# Recognizing a helical face of a pentatricopeptide repeat protein

A binder that covers a hydrophobic patch on a helical protein must also accommodate the charged and polar groups around it. This was the problem posed by the target, a pentatricopeptide repeat-containing protein from Pentapetalae, and taken up with a 78-residue minibinder. A structure prediction model supplied every structure and every effect on binding described here; none was measured.

Target sequence: MVMKGLVPSVVTYNLLINGWCKNGDVDKAVTCLSRIVGEAREPNVITYTMLIGGLCNAGRIDDALMIWNNMAKIGCAPNRITFNTLVTGLCKCGRTAEAVVYLREMEEKGMKPEIPVYSAVMCALISKLNLPNAT

Starting binder sequence: SLEEEFEKLIEKKFRQFFEFYDLVSRFLPLAPDDEDNRPIKEELRDIMEKYQKRFREEIREAFERYRAERERERRRRR

Co-folded model of the target and the binder:
């Protein structure tokens, strides 16, 4: 309960979101986002990146995409780390074609993808190839 | 030393690049050019080219940072 009128900062909420995501309790992490907004504070790109990563790791990629799509609505543009997080998450869940689309968007925005992002996409593409069994 | 740390960084970057690049390069021709594989192989070739370009940029940037750091170390000694 609020005593003496103290309200946590966005930095404090980000620490909580990180903790909930690491524990796999992404629903509590999403609730923290709602509280930041409800307290008339602005979540930042770090807030959304942690949520996207946590949702991807929990296998909830469609929820991660919802967070991604809503970032523009609140004036928070994805940065290079946000793109890396989503592309890698899509690769891990087998949504390889979508990962390629976001990788291209990253390039079109001039956000030079890093080596590990390219590697993740290439691994995912390789896993989709059909190889001859034998003769 | 500064030189030893830089050499380790460069050696690591090259090892990681060649291990992965060689794997993909050997794997790609084994997949037949049929209807299922052709679009995947085309995408993979395109991304391999970008991967190689990014690696060259990273190596160039690493040498630039090393030269700058070495110059700062020389001036401190004076």
């Amino acid at each position: 309960m609020v005593m003496k009128g103290l309200v946590p900062s966005v930095v404090t909420y980000n620490l909580l979101i990180n903790g909930w995501c690491k524990n796999g309790d992404v629903d509590k992490a999403v609730t923290c986002l709602s509280r930041i907004v409800g307290e008339a504070r602005e979540p930042n790109v770090i807030t959304y990146t942690m949520l996207i990563g946590g949702l991807c790791n929990a296998g909830r990629i469609d929820d991660a995409l919802m967070i991604w799509n809503n970032m523009a609505k609140i004036g928070c543009a994805p940065n290079r780390i946000t793109f890396n997080t989503l592309v890698t998450g899509l690769c891990k869940c087998g949504r390889t074609a979508e990962a390629v689309v976001y990788l291209r968007e990253m390039e079109e925005k001039g956000m030079k993808p890093e080596i590990p992002v390219y590697s993740a996409v290439m691994c995912a593409l390789i896993s989709k190839l059909n190889l001859p069994n034998a003769t | 030393s500064l030189e030893e740390e830089f050499e380790k960084l460069i050696e690591k970057k090259f090892r990681q690049f060649f291990e992965f690049y060689d794997l993909v390069s050997r794997f790609l021709p084994l997949a037949p050019d049929d209807e299922d594989n052709r679009p995947i192989k085309e995408e993979l070739r395109d991304i391999m080219e970008k991967y190689q370009k990014r690696f060259r940029e990273e190596i160039r940037e690493a040498f630039e940072r090393y030269r700058a750091e070495r110059e700062r170390e020389r001036r401190r000694r004076r």

The binder began with two helices and their connecting loop laid across the target's I115, Y118, M122, L125, I126 and L129, with the target's R104 and E107 along one edge. Each mutant was built on the current lead, the best design at that point, and compared with it. Substituted residues always belong to the binder.

## 1. Positions 20, 43, 51 and 57

Taken as a set, F20Y+E43D+Y51W+E57L appeared to favor predicted binding. In the second helix, W51 kept the tyrosine's contacts with the target's I115, Y118 and M122 and added a hydrogen bond to S119. The shorter D43 retained the salt bridge to the target's R104, which the binder's D46 now joined. Y20 lost the target's M122, and L57 had no steady partner. The added polar contacts may have helped, though no substitution was isolated. This mutant became the current lead.

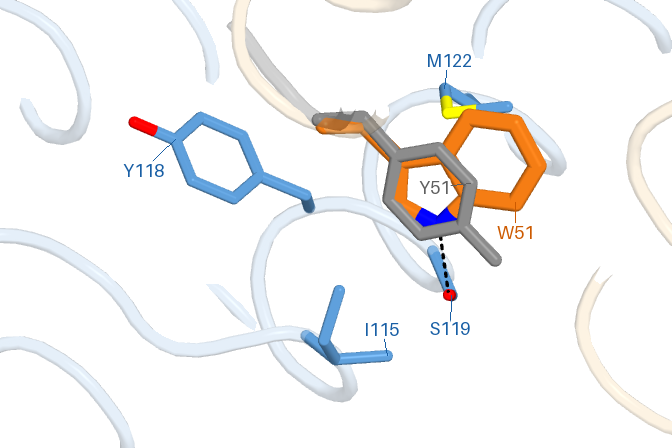
Y51W beside the target's I115, Y118, S119 and M122, with the old side chain gray, the new one orange and target residues blue. In every panel, a dashed line is a polar contact in that particular model; some don't hold up in repeat predictions, and the text doesn't count them.

## 2. Positions 24, 43, 47 and 58

For V24I+D43F+I47M+E58K, the computed call was that binding was sharply down. The model could not place the mutant with confidence, so only the former contacts offered clues. Phenylalanine could not reproduce the salt bridge from D43 to the target's R104, and methionine may have fitted less well than I47 among the target's V100, L103 and M122.

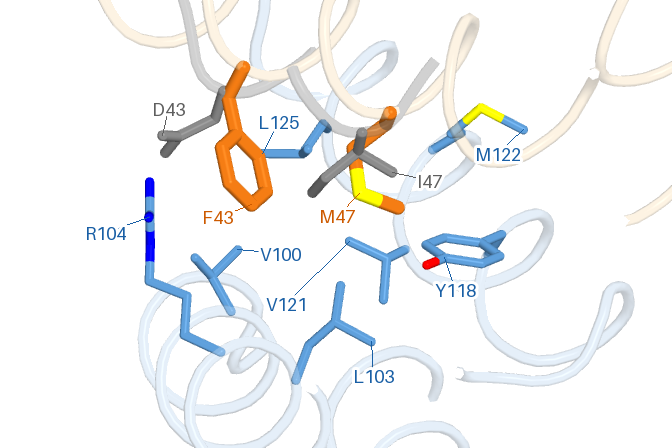
I47M and D43F near the target's V100, L103, R104, M122 and L125.

## 3. Positions 31, 36, 43 and 44

The A31G+D36N+D43S+L44M mutant's predicted affinity sank far below the current lead's, again without a reliable bound structure. Serine removed the charge facing the target's R104, while methionine replaced a leucine seated against the target's M122, L125 and I126. Glycine may also have loosened the loop beside the target's L129.

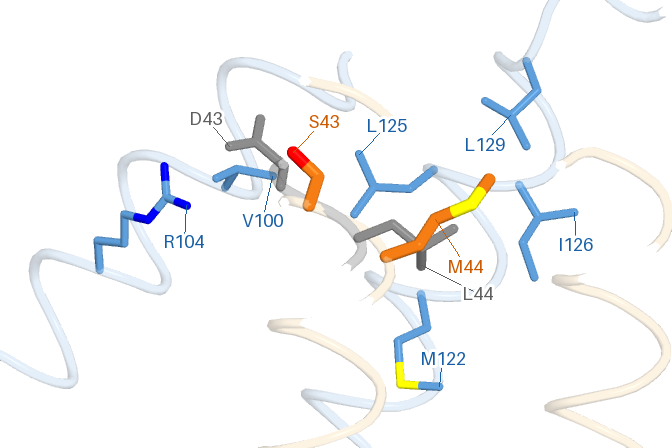
L44M and D43S, laid onto the earlier design's pose, near the target's R104, M122, L125 and I126.

## 4. Positions 16, 20, 47 and 51

Once Q16I+Y20T+I47L+W51S was made, the modelled interaction was strengthened. In the first helix, I16 reached the target's I115 and P116, where glutamine had found no steady partner. T20 hydrogen-bonded to the target's S119 and touched M122. L47 gave up the target's V100 for Y118 and V121, while the small S51 retained only Y118.

The bond to S119 had thus passed from one binder helix to the other. Removing two bulky rings may have let the helices settle better, since the binder's F17 and M48 also gained hydrophobic contacts. All four substitutions were carried into the new current lead.

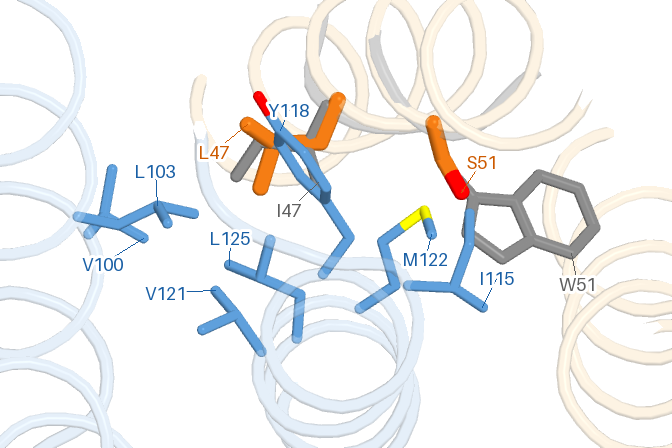
I47L and W51S among the target's V100, L103, I115, Y118, V121 and M122.

## 5. Positions 23, 31, 37 and 54

Binding was modelled for L23I+A31D+N37Q+R54H, which hurt it badly. D31 lost alanine's contact with the target's L129, a hydrophobic neighbor poorly suited to a carboxylate. Q37 moved its hydrogen bond from the target's N130 backbone to that of L129. H54 bonded to the target's Y118 instead of the P113 backbone, and the binder's I16 lost its contacts, suggesting a wider shift.

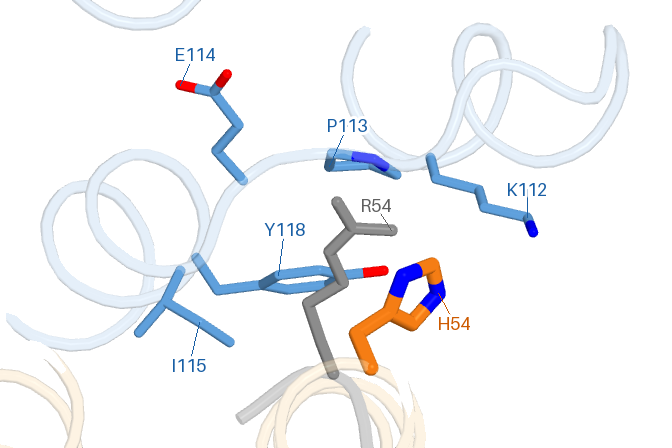
R54H beside the target's K112, P113, E114, I115 and Y118.

## 6. Positions 23, 48, 54 and 55

Considered as a whole, L23K+M48L+R54E+F55H appeared to disfavor binding in the prediction. Arginine had stretched along the target's P113, E114, I115 and Y118, whereas E54 engaged only K112. H55 took over the hydrogen bond to the target's P113 backbone, and L48 still met M122. The binder's I16 again lost its partners, a loss that new contacts from F14 and I59 to the target's I115 apparently did not offset.

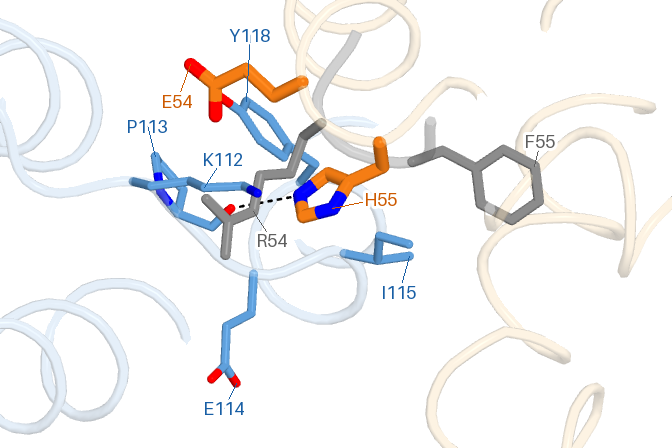
R54E and F55H beside the target's K112, P113, E114, I115 and Y118.

## 7. Positions 23, 27, 47 and 54

The computed verdict on L23R+F27A+L47I+R54A was that binding was roughly flat, and the current lead was kept. I47 traded the target's V121 for V100, staying in the same hydrophobic hollow. A27 only grazed the target's I126 and L131, and A54 kept just Y118. The contacts did not explain why such losses cost so little, but neither F27 nor R54 seemed indispensable.

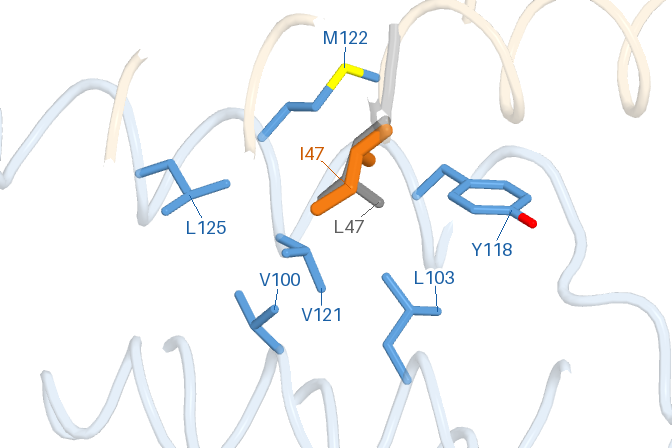
L47I among the target's V100, L103, Y118, V121, M122 and L125.

## 8. Positions 20, 40, 41 and 54

The predicted affinity of T20I+I40F+K41E+R54E fell far below that of the current lead, and no trustworthy complex emerged. Isoleucine lacked the hydroxyl with which T20 had bonded to the target's S119. A rigid ring may have been hard to fit where I40 had rested against the target's L125, K128 and L129, and two charge reversals further clouded the cause.

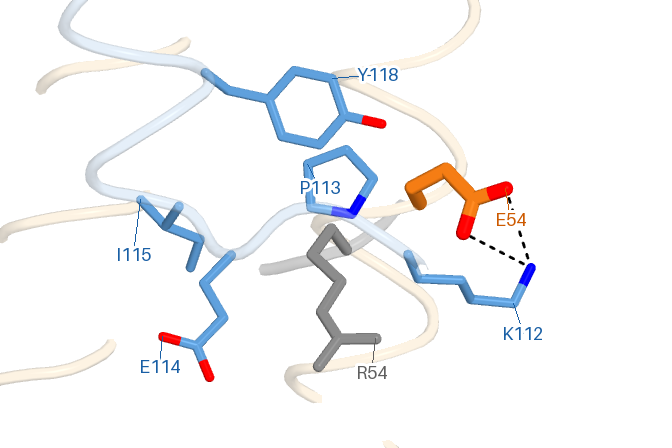
R54E near the target's K112, P113, E114, I115 and Y118.

## 9. Positions 30, 32, 54 and 58

With L30Y+P32M+R54F+E58W in place, the predicted interaction was severely undermined. M32 only brushed the target's P132, against which proline had rested. F54 lay against the target's K112 and Y118 but could not hydrogen-bond to P113. W58 found no lasting partner, whereas glutamate had bonded to the target's I115 backbone. Larger hydrophobic groups seemed a poor match for these exposed backbone sites.

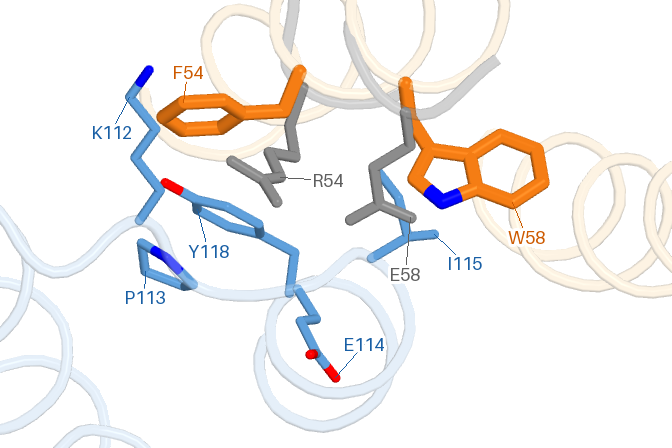
R54F and E58W near the target's K112, P113, E114, I115 and Y118.

## 10. Positions 46, 51, 54 and 58

Evaluation of D46E+S51Q+R54A+E58T predicted that it hurt binding. E46 preserved the salt bridge to the target's R104, and Q51 gained hydrogen bonds to the target's S119 and I115 backbone. However, A54 and T58 gave up their predecessors' bonds to the target's backbone, and the binder's F17 lost I115. Since R54A had been tolerated in mutant 7, it was unlikely to explain the decline alone.

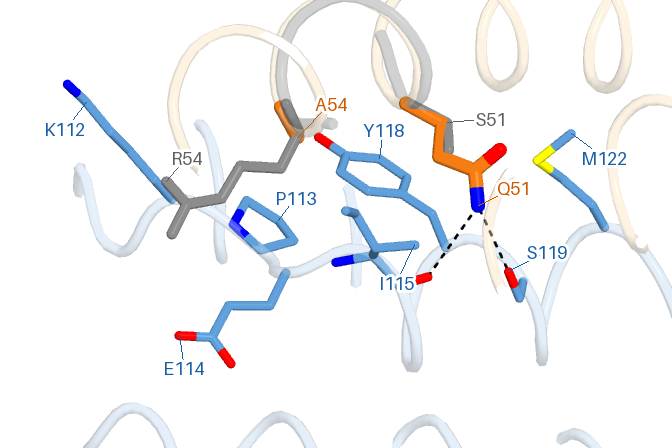
R54A and S51Q near the target's P113, I115, Y118, S119 and M122.

## 11. Positions 16, 37, 44 and 51

Taken together, I16T+N37A+L44I+S51I appeared to weaken modelled binding. T16 lost the target's P116, and I44, branched closer to the backbone than leucine, no longer reached M122. A37 could not bond to the target's N130, and the binder's D36 lost its own bond there. I51 added contacts with the target's I115 and M122, apparently too little to compensate.

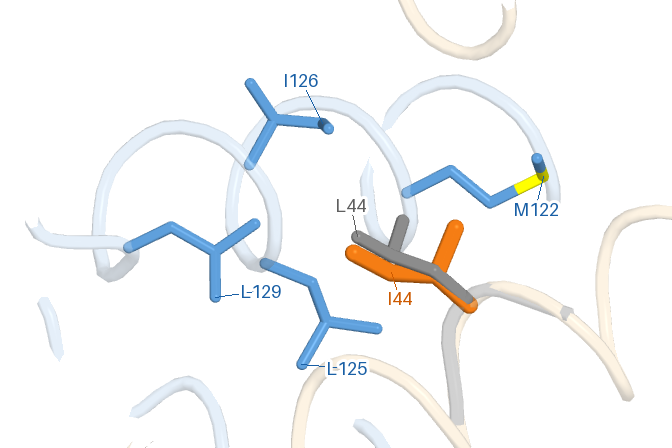
L44I beside the target's M122, L125, I126 and L129.

## 12. Positions 20, 31, 36 and 54

For T20Y+A31R+D36M+R54N, the prediction had binding steeply down. Y20 touched only the target's C123, abandoning S119 and M122, and the binder's I16 came away from I115 and P116. M36 could not keep aspartate's hydrogen bond to the target's N130, although N54 preserved the bond to P113. Tyrosine at position 20 had served in the earlier lead alongside W51, so its fit probably depended on its neighbors.

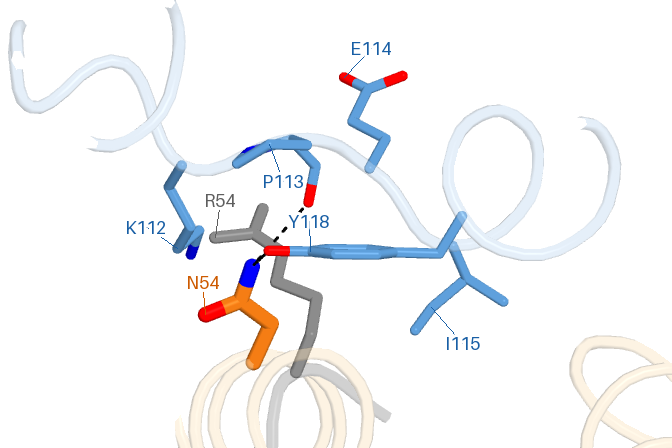
R54N beside the target's K112, P113, E114, I115 and Y118.

## 13. Positions 16, 17, 48 and 55

The I16Y+F17R+M48L+F55N mutant's predicted affinity stayed about level with the current lead, which was retained. R17 and N55 both still touched the target's I115, and L48 kept M122. Y16 shifted to the target's S119, while the binder's T20 lost its hydrogen bond there. New contacts from the binder's Y21 to M122 and L44 to L129 may have balanced the losses.

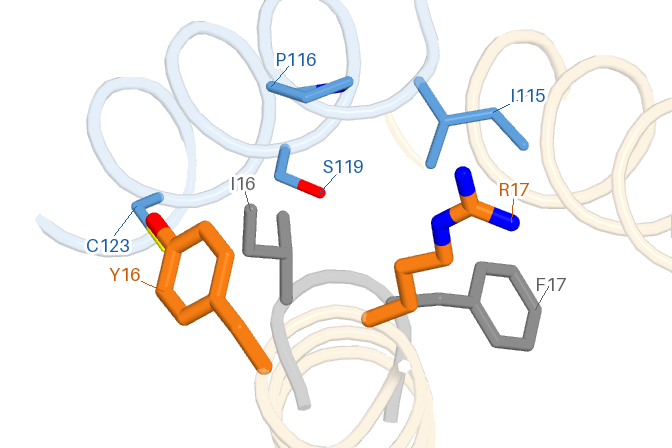
I16Y and F17R near the target's I115, P116, S119 and C123.

## 14. Positions 24, 31, 48 and 51

After V24S+A31S+M48V+S51V was introduced, the computed interaction was greatly weakened, and the binder's placement became uncertain. Serines put hydroxyls where V24 had met the target's M122 and I126 and where A31 had met L129. V48 may have been too short to reach the target's M122, and two added valines, which favor helices poorly, may have destabilized the second helix.

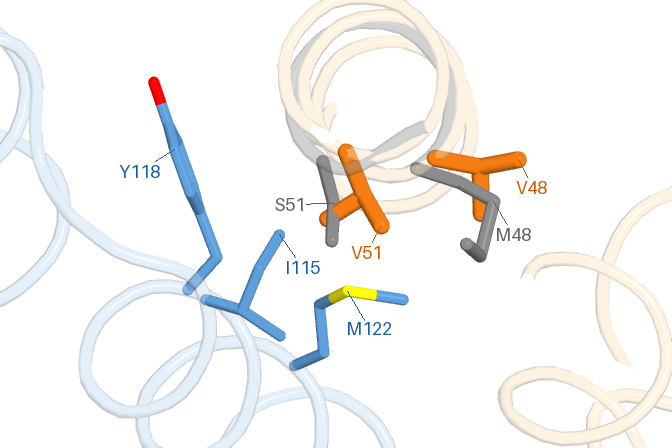
S51V and M48V near the target's I115, Y118 and M122.

## 15. Positions 16, 30, 41 and 55

When I16T+L30A+K41R+F55N was modelled, it hurt binding heavily. T16 lost the target's I115 and P116, and N55 only skimmed I115. Positions 30 and 41 remained marginal, but the binder's D36 and M48 lost the target's N130 and M122, respectively. F55N had been tolerated in mutant 13, so thinning the cover over I115 from both helices at once may have mattered more.

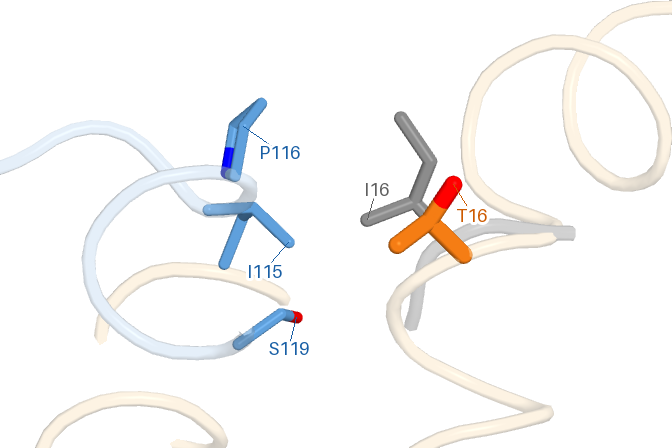
I16T near the target's I115, P116 and S119.

## 16. Positions 30, 32, 51 and 55

In combination, L30P+P32A+S51P+F55A appeared to disfavor predicted binding strongly, leaving no dependable model of the complex. Proline lacks the amide hydrogen needed within a helix, so P51 probably distorted the segment facing the target's Y118, and P30 may have disturbed the end of the first helix. The alanines also trimmed side chains that had met the target's P132 and I115.

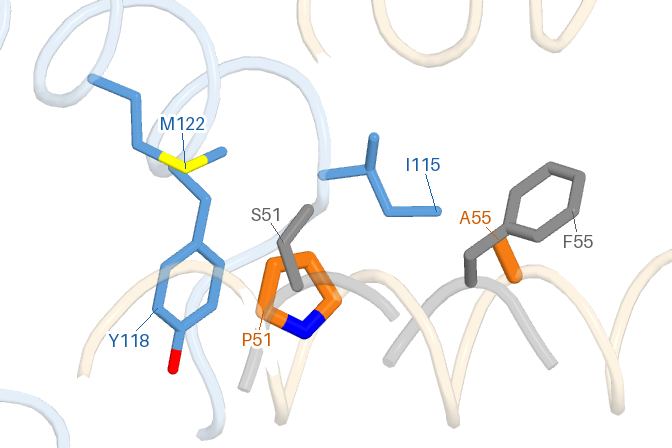
S51P and F55A near the target's I115, Y118 and M122.

## 17. Positions 20, 50, 51 and 58

The model's call on T20M+K50H+S51Y+E58N was that binding was far down. H50 lost lysine's salt bridge to the target's E107, and N58 bonded to E114 instead of the I115 backbone. M20 and Y51 both touched the target's M122, with Y51 taking over the bond to S119. Their bulk may have reversed the settling proposed for mutant 4, as the binder's I16, L47 and M48 all lost contacts.

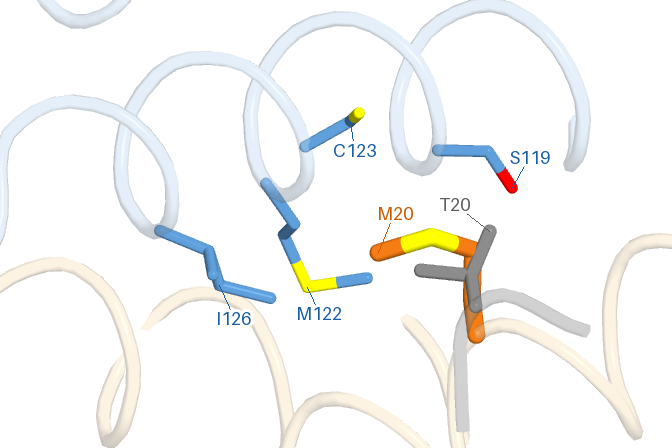
T20M beside the target's S119, M122, C123 and I126.

## 18. Positions 16, 40, 43 and 58

The expected affinity of I16H+I40V+D43Q+E58H dropped well beneath the current lead's, with no convincing bound arrangement. Q43 lacked the charge to pair with the target's R104, and V40 offered less surface to L125 and L129. Every mutant lacking an acid at position 43 had ended this way, which suggested a role for the salt bridge, although each carried other substitutions.

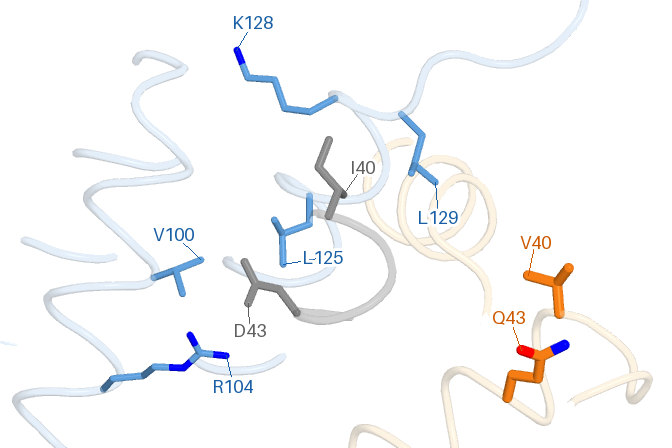
I40V and D43Q, laid onto the earlier design's pose, near the target's R104, L125, K128 and L129.

## 19. Positions 20, 37, 40 and 54

Once T20I+N37M+I40Y+R54M was made, the predicted interaction was badly undermined. Y40 kept isoleucine's partners, but I20, M37 and M54 forfeited hydrogen bonds to the target's S119, N130 and P113, respectively. The binder's I16 and V24 also lost hydrophobic contacts. Nonpolar replacements may have left the interface less precisely aligned.

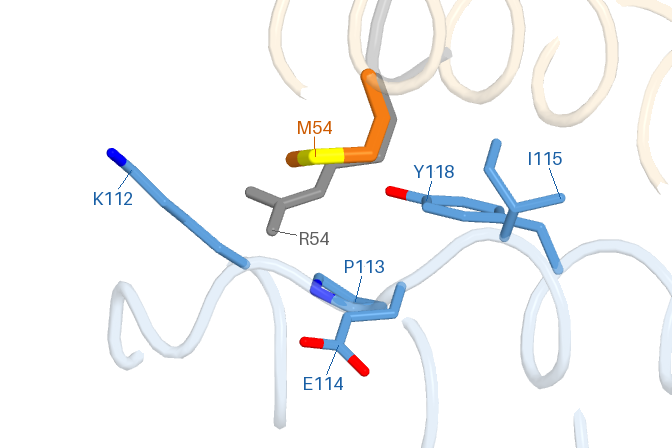
R54M beside the target's K112, P113, E114, I115 and Y118.

## What this target wants from a binder

Mutant 4 was the best design overall, with a confidently modelled interface and better predicted binding than the start, from which it differed by Q16I+F20T+E43D+I47L+Y51S+E57L.

Final binder sequence: SLEEEFEKLIEKKFRIFFETYDLVSRFLPLAPDDEDNRPIKEDLRDLMEKSQKRFRLEIREAFERYRAERERERRRRR

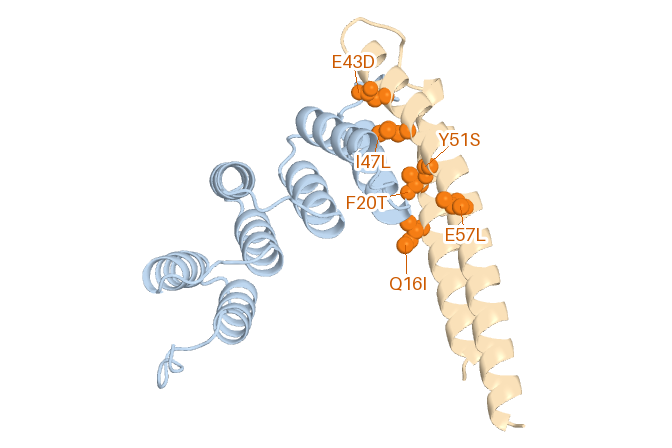
The final complex, with the target pale blue, the binder pale orange and side chains that differ from the start shown as orange spheres.

Because substitutions always came in groups, the preferences at single positions remained inferences. The predictions favored an aliphatic core, with the binder's V24, I40, L44, L47 and M48 covering the target's surface around M122, L125 and I126, and with I16 reaching I115 and P116. Isoleucine at position 47 and leucine at 48 also seemed acceptable. Small hydroxyl-bearing residues at binder positions 20 and 51 did best, in combination with I16 and L47.

At the rim, the predictions favored acids at binder positions 43 and 46 facing the target's R104, and lysine at 50 facing E107. They also favored D36 and N37 bonding to the target's N130, a compact A31 beside L129, and E58 at the I115 backbone. The binder's F17, F27, R54 and F55 each proved replaceable in at least one setting.

The changes to avoid, on these predictions, were removing the acid at position 43, resizing I40, introducing proline into a helix, and trading the rim's hydrogen bonds for hydrophobic bulk.